# A minibinder against Nocardioides pyridoxamine 5'-phosphate oxidase

The binder covered a surface of pyridoxamine 5'-phosphate oxidase from Nocardioides made of loops, short helices and the edge of a strand. Each of two target loops presented a tryptophan, with nonpolar side chains between them and charged residues at the margins.

Target sequence: MLHHRDLSPDECLAHLREAEVGRMAVSTPGGPHIVPLTYVLHDGRVVVRTSPWSIVGTHAREGLVAFEVDALDVASRSGWSVVVRGRGEFVTDPARLAAVRECWPVPWAAGTRTLVVALPTTDVTGRTFGASSIAHSA

Starting binder, 79 residues: QNEEEELDEERVKRLMRENLKVIRAFAEEEDGSGEDEEREMIKELLEDFKKYHPNADPKIINELESMAKEFLKEVEAEQ

In silico complex, binder last:
Amino acid sequence: MLHHRDLSPDECLAHLREAEVGRMAVSTPGGPHIVPLTYVLHDGRVVVRTSPWSIVGTHAREGLVAFEVDALDVASRSGWSVVVRGRGEFVTDPARLAAVRECWPVPWAAGTRTLVVALPTTDVTGRTFGASSIAHSA
Amino acid sequence: QNEEEELDEERVKRLMRENLKVIRAFAEEEDGSGEDEEREMIKELLEDFKKYHPNADPKIINELESMAKEFLKEVEAEQ
């Protein structure tokens, strides 16, 4: 039996720093879309790169979005998940772009995905679970 | 696909303006060759638009190209 616990905001941020891939949920007039994206956590924000012409580029500022990150170890039946909700903002300031570029996990190919979207982590929630938390005797 | 929802002219032009600024910022970090890199990145941005919207109204494509030309004209004036 798995034991579940809500994560504090600081615990959520710690998990976000350790992962590199998440999923952005975006609402459009044609319905919801979920898009897998590589990201970094920088200055309290989830930062992704995409084409300005993509679903994410088109809609991330037009409404609320959600970004989900998780890790699951099937063998130990443990893991965590974190969800960030908010509005995307575009990063165009040269100093901020340079800072994001320095922490990006792969070579920055500037000519292919030029739109940098930042999502503040002010609305963050998360959960953790694990087999080592089994307290049920029934 | 949702073609009509993704071709809001004002949104497309806003995205173009914002991404030209990003391109300028990247080019300013390079020695002596920033203009050539800026032009190449703008070319790629425009080609990428055509890949996402192959059936876009040619008027929109022309507007994006015009915006790119005006943006590059500012660079040339600085020479």

The binder's first helix ran across this surface from target T58 to R101, while its second lay against the target loop from S51 to S54. All structures and effects on binding described here were computed, not measured. Each round mutated the best binder so far, called the template, and was compared with it.

## Helix 1 and the target's S51–S54 loop

Round 1 combined V12K, V22M and L64W, and predicted affinity decreased sharply. Binder V22 had rested against target T92 and L97, while V12 and L64 only grazed target W53. The variant could not be placed reliably on the target. The larger side chains may have crowded the interface, but none could be blamed individually.

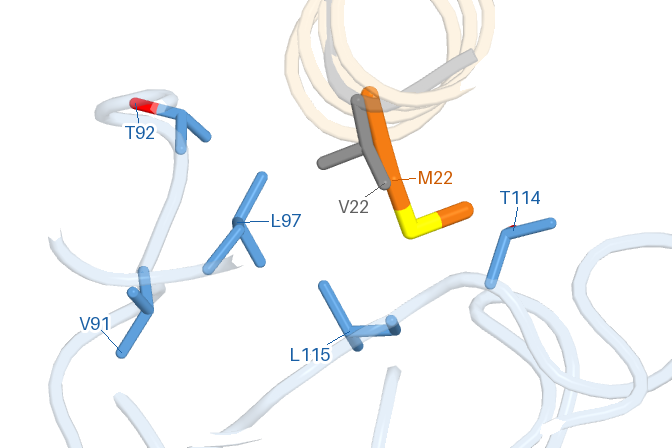
V22M, with the variant laid onto the earlier pose near target T92, L97 and T114; old side chains are gray, new ones orange and target residues blue. These views use one predicted model apiece and draw its polar contacts as dashes; only those that persist from model to model count as bonds in the text.

In round 2, I23V, D48H and Y52F decreased predicted affinity. Binder D48 had hydrogen-bonded to target S51 and leaned on W53, binder Y52 had covered target S51, W53 and S54, and I23 had only brushed target T114. No dependable pose emerged. Losing a carboxylate and a hydroxyl beside the serines was a possible cause.

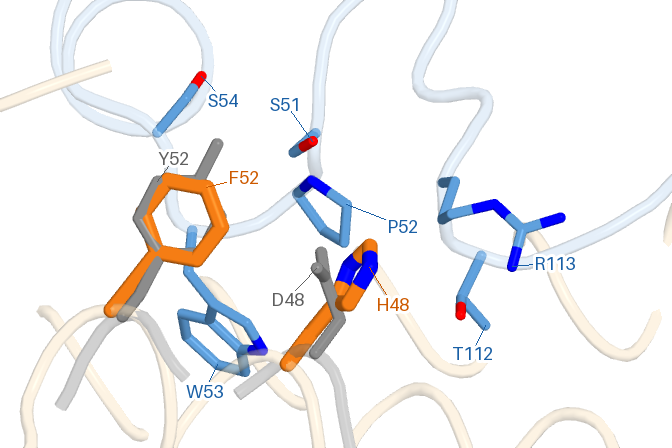
Y52F and D48H beside target S51, P52, W53 and S54.

Round 3 made Y52A alone, and predicted affinity fell. Alanine removed the ring that had lain across target S51, W53 and S54, and the binder's placement became uncertain. This suggested that the tyrosine helped seat helix 2 on the loop.

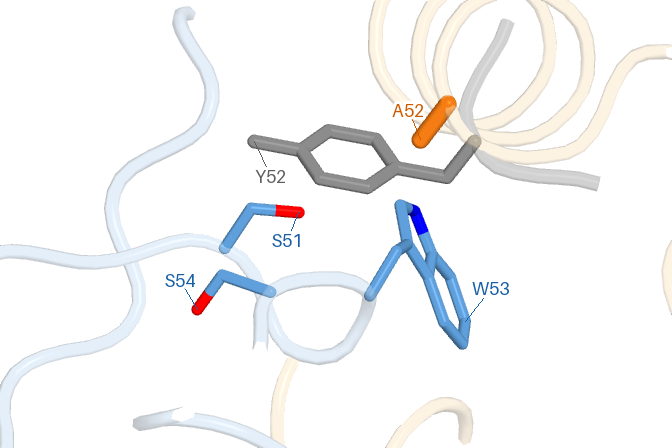
Y52A next to target S51, W53 and S54.

With E6Y, F26A and D48T in round 4, predicted affinity decreased. Binder E6 had had no stable target partner, but F26 had met target W108, and D48 had engaged target S51 and W53. The model gave no trustworthy pose, perhaps because contacts at both tryptophans were disturbed together. The starting design remained the template.

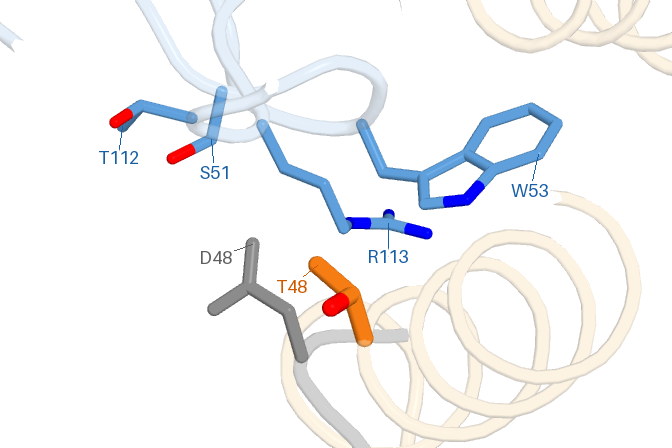
D48T near target S51, W53, T112 and R113.

## Along helix 1, from target T58 to the W108 loop

Round 5 introduced R11K, which increased predicted affinity. Arginine had rested against target T58, whereas lysine hydrogen-bonded to that residue's backbone. Binder V12 also settled onto target W53, and L15 onto target T58. The slimmer side chain kept the positive charge and may have let this end of the helix sit more snugly. K11 entered the template.

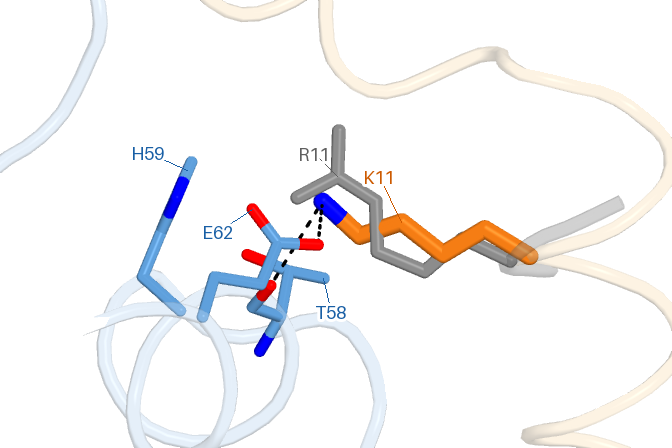
R11K beside target T58, H59 and E62.

F26L, in round 6, left predicted affinity essentially unchanged. Leucine kept phenylalanine's contact with target W108 and added T114, while binder N19 lost its hold on target L115. An aromatic ring therefore seemed unnecessary here. The template kept F26.

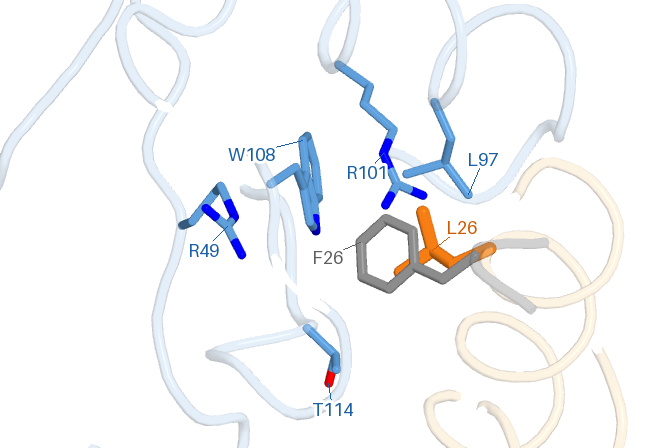
F26L among target L97, R101, W108 and T114.

Round 7 reversed a charge with E37K, and predicted affinity held steady. The glutamate on helix 2 had made no lasting target contact, and lysine only skimmed target A110, probably too little to matter. The mutation was not kept.

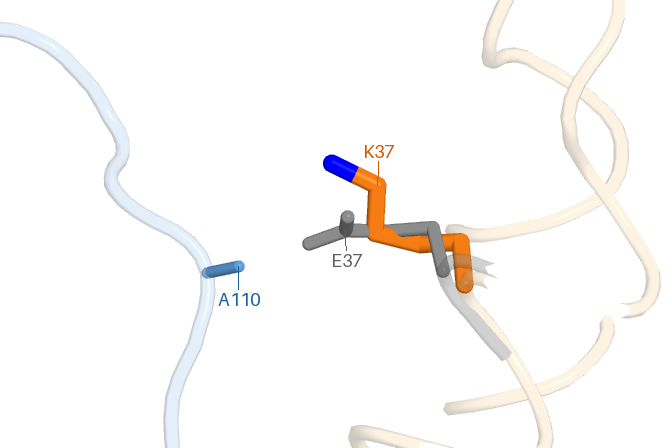
E37K near target A110.

In round 8, N19M raised predicted affinity. Asparagine had hydrogen-bonded to target T114 and the backbone of L115, besides touching P52 and L115. Methionine gave up those bonds but stayed against target P52 and L115. Elsewhere, binder H53 gained a hydrogen bond to the backbone of target W53, whose contact with binder V12 lapsed. A flexible nonpolar chain plausibly suited the proline and leucine better than an amide, which is costly to strip of water. M19 was carried forward.

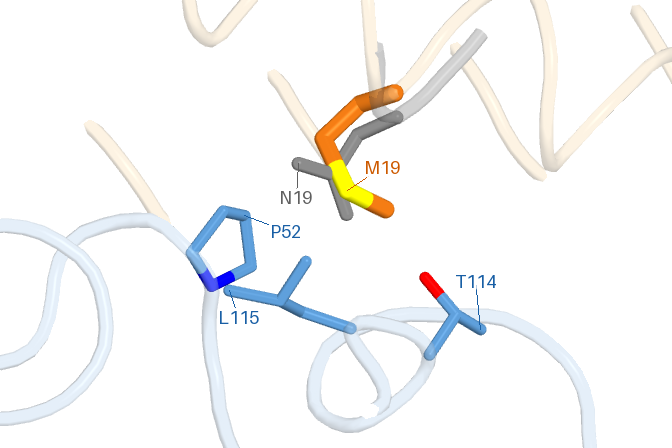
N19M against target P52, T114 and L115.

Round 9 brought E18S, V22Y and L45W, with a large decrease in predicted affinity. Binder E18 had formed a salt bridge with target R61 and touched F90, and V22 had sat on target T92 and L97. Binder L45 had contacted target P52 and W53, hydrogen-bonding to the latter through its own backbone. No reliable pose remained, so the lost charge pair and the two bulky rings were all possible causes. The template stood.

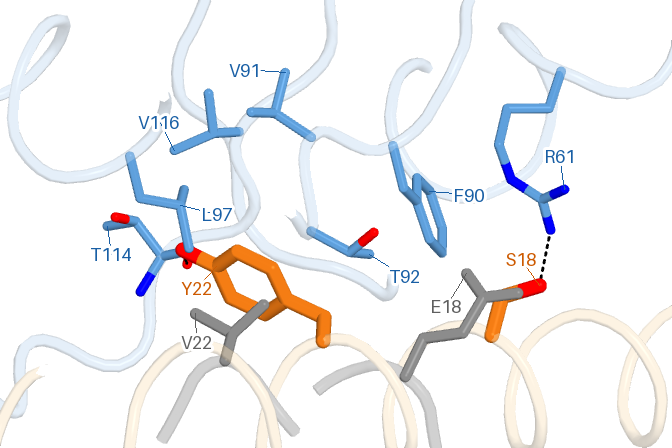
V22Y and E18S facing target R61, F90, T92 and L97.

E5H, F26L and E29M together increased predicted affinity in round 10 and were all adopted. Histidine lost binder E5's hydrogen bond to target H59. Position 26 traded target R101 for T114 while keeping W108. Binder E29 had by then only grazed target R101, but methionine spread over P94, L97, A98 and R101, with a hydrogen bond from its backbone to R101. Binder E30 formed a salt bridge with that arginine, and V12 regained target W53, although binder E18 left target F90 and binder H53 lost its hydrogen bond. Since F26L alone had been neutral, methionine's coverage of this largely nonpolar helix face was a likely contributor, though it was never tested separately.

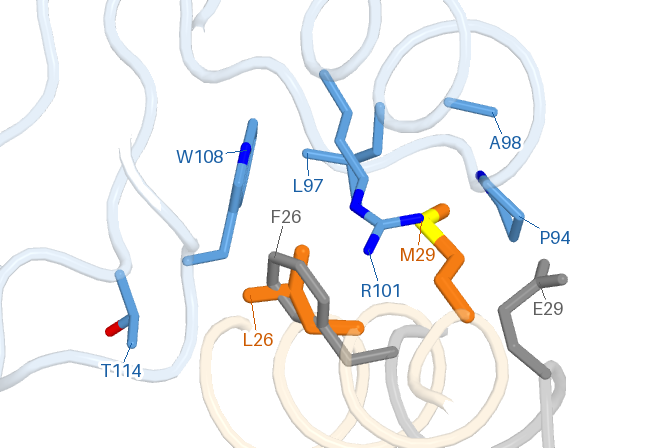
F26L and E29M beside target P94, L97, A98, R101 and W108.

## Helix 2 and the target's central patch

Round 11 made E44S, with no appreciable change in predicted affinity. Glutamate had just reached target A109, G111 and T112, and serine made no lasting contact. Binder R14 came close to the like-charged target R61. The glutamate's glancing contacts appeared dispensable, and the template was retained.

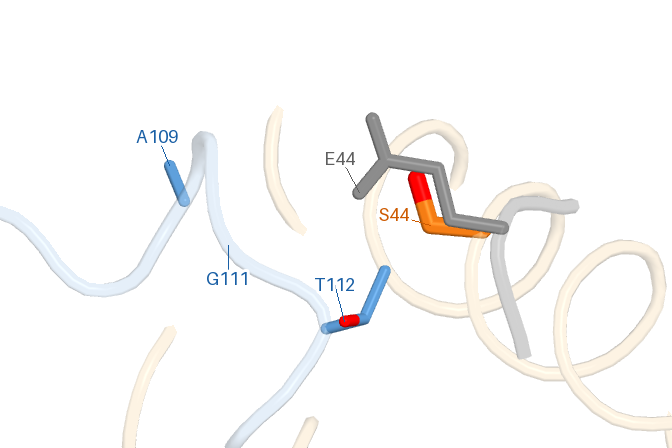
E44S near target A109, G111 and T112.

Predicted affinity decreased when round 12 combined L15V, M19I and L45F. The shorter valine kept target P52 and W53 but lost F90, and isoleucine exchanged target T114 for W53. Phenylalanine reached along target T112 to L115, giving up packing against W53 while keeping the backbone hydrogen bond. Binder E18, K21 and V22 gained contacts, but K11 lost its hydrogen bond, L26 left target W108, and M29 left target L97. Reshaping the center may have unsettled both ends of helix 1, and the mutations were dropped.

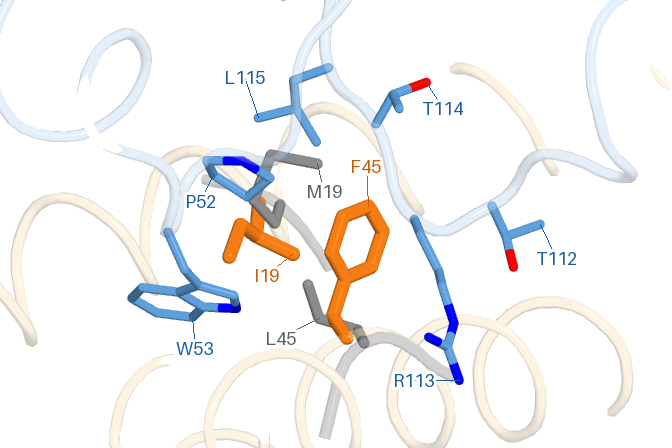
L45F and M19I around target P52, W53 and T112 to L115.

M16H made little difference to predicted affinity in round 13 and was not adopted. Histidine lay against target W53 as methionine had, suggesting that either could cover the indole. Binder K11 lost its hydrogen bond to target T58 at no evident cost.

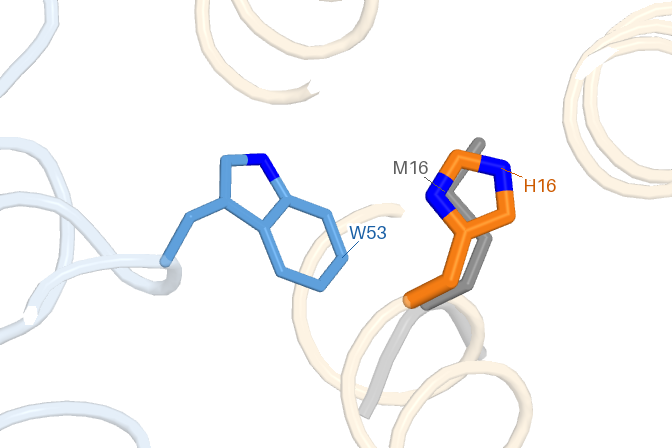
M16H against target W53.

## The target's P94 helix and the interface margins

Round 14 joined A25I, E38L and L46V, and predicted affinity increased. Alanine had touched only target P94, whereas isoleucine also reached L97. Positions 38 and 46 had no stable target contact before or after. Binder M29 shifted from target P94 to W108, and E30 gained target P107 and a hydrogen bond to the backbone of W108. Fuller nonpolar packing at position 25 could explain the gain, as could indirect effects of the helix 2 mutations. All three joined the template.

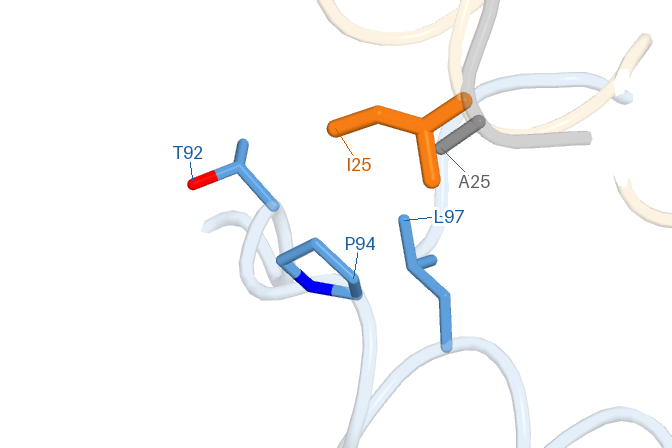
A25I beside target T92, P94 and L97.

In round 15, E3A had no clear effect on predicted affinity and was set aside. Neither side chain in this binder loop held onto the target. Binder K11's hydrogen bond to target T58 again disappeared, so that bond alone seemed unlikely to explain the benefit of R11K.

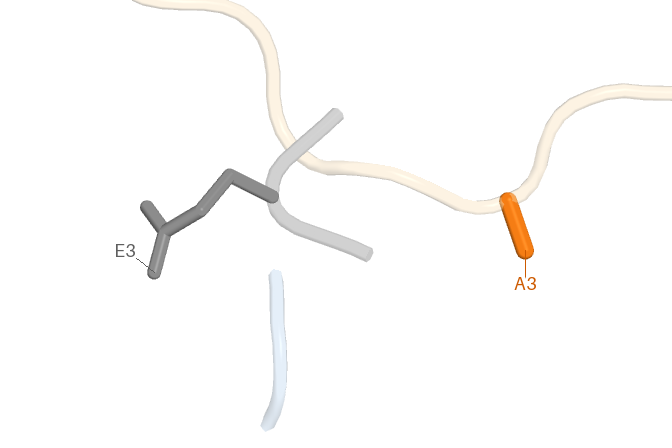
E3A, with the old binder laid onto the new pose and no target residue near enough to draw.

Round 16 tried E3A, V12A and E40R, and predicted affinity stayed level. Position 3 remained free, and position 12 kept only a light touch on target W53. Arginine, unlike the glutamate it replaced, contacted target A109 and hydrogen-bonded to its backbone. Binder L7 reached target W53 and T58, and binder H53 bonded to the backbone of target W53. Gains and losses may have cancelled, and the template was unchanged.

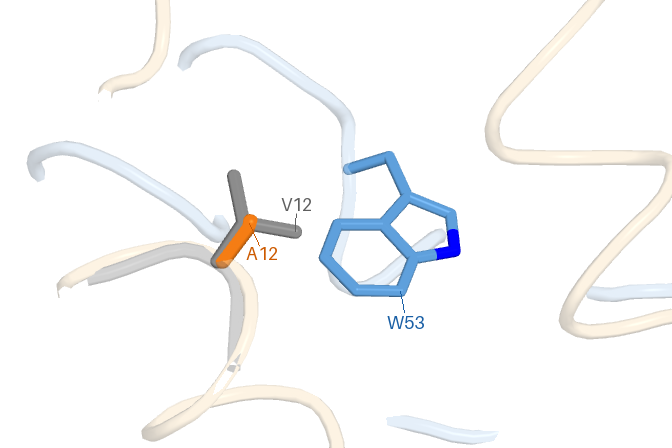
V12A next to target W53.

## The whole interface

The best design came from round 14 and carried E5H, R11K, N19M, A25I, F26L, E29M, E38L and L46V. Its predicted affinity was far higher than that of the starting binder, and its interface was modelled with confidence.

Final binder: QNEEHELDEEKVKRLMREMLKVIRILAEMEDGSGEDELREMIKELVEDFKKYHPNADPKIINELESMAKEFLKEVEAEQ

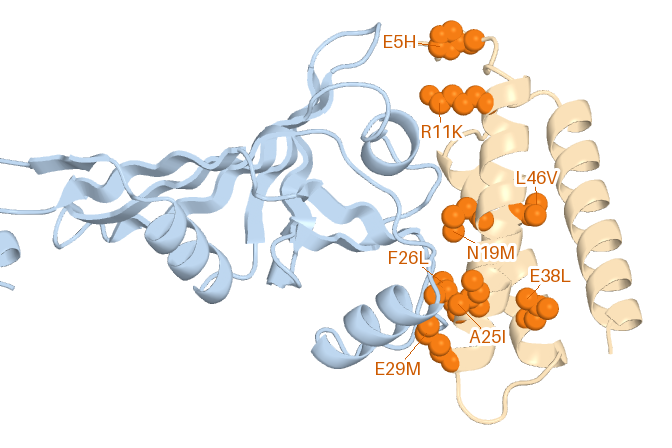
The final complex, with the target pale blue, the binder pale orange and side chains that differ from the start as orange spheres.

The predictions favored a nonpolar stripe along helix 1: leucine at 15 against target P52, W53 and F90, methionine at 19 on target P52 and L115, and a compact valine at 22 by target T92. The best design continued it with I25, L26 and M29 over target P94, L97, A98 and W108. On helix 2, the predictions favored keeping L45, D48, F49 and Y52 around target W53 and its neighboring serines, with the clearest evidence for the tyrosine. At the margins, the favored design paired binder K11 with target E62, binder E18 with target R61, and binder E30 with target R101.

The predictions argued against cutting Y52 back to alanine. Less certainly, since these changes came only in combinations, they also disfavored bulkier residues at 22 and 45, replacing D48, and β-branched side chains at 15 and 19. Single mutations at peripheral positions 3, 37 and 44 offered no predicted gain.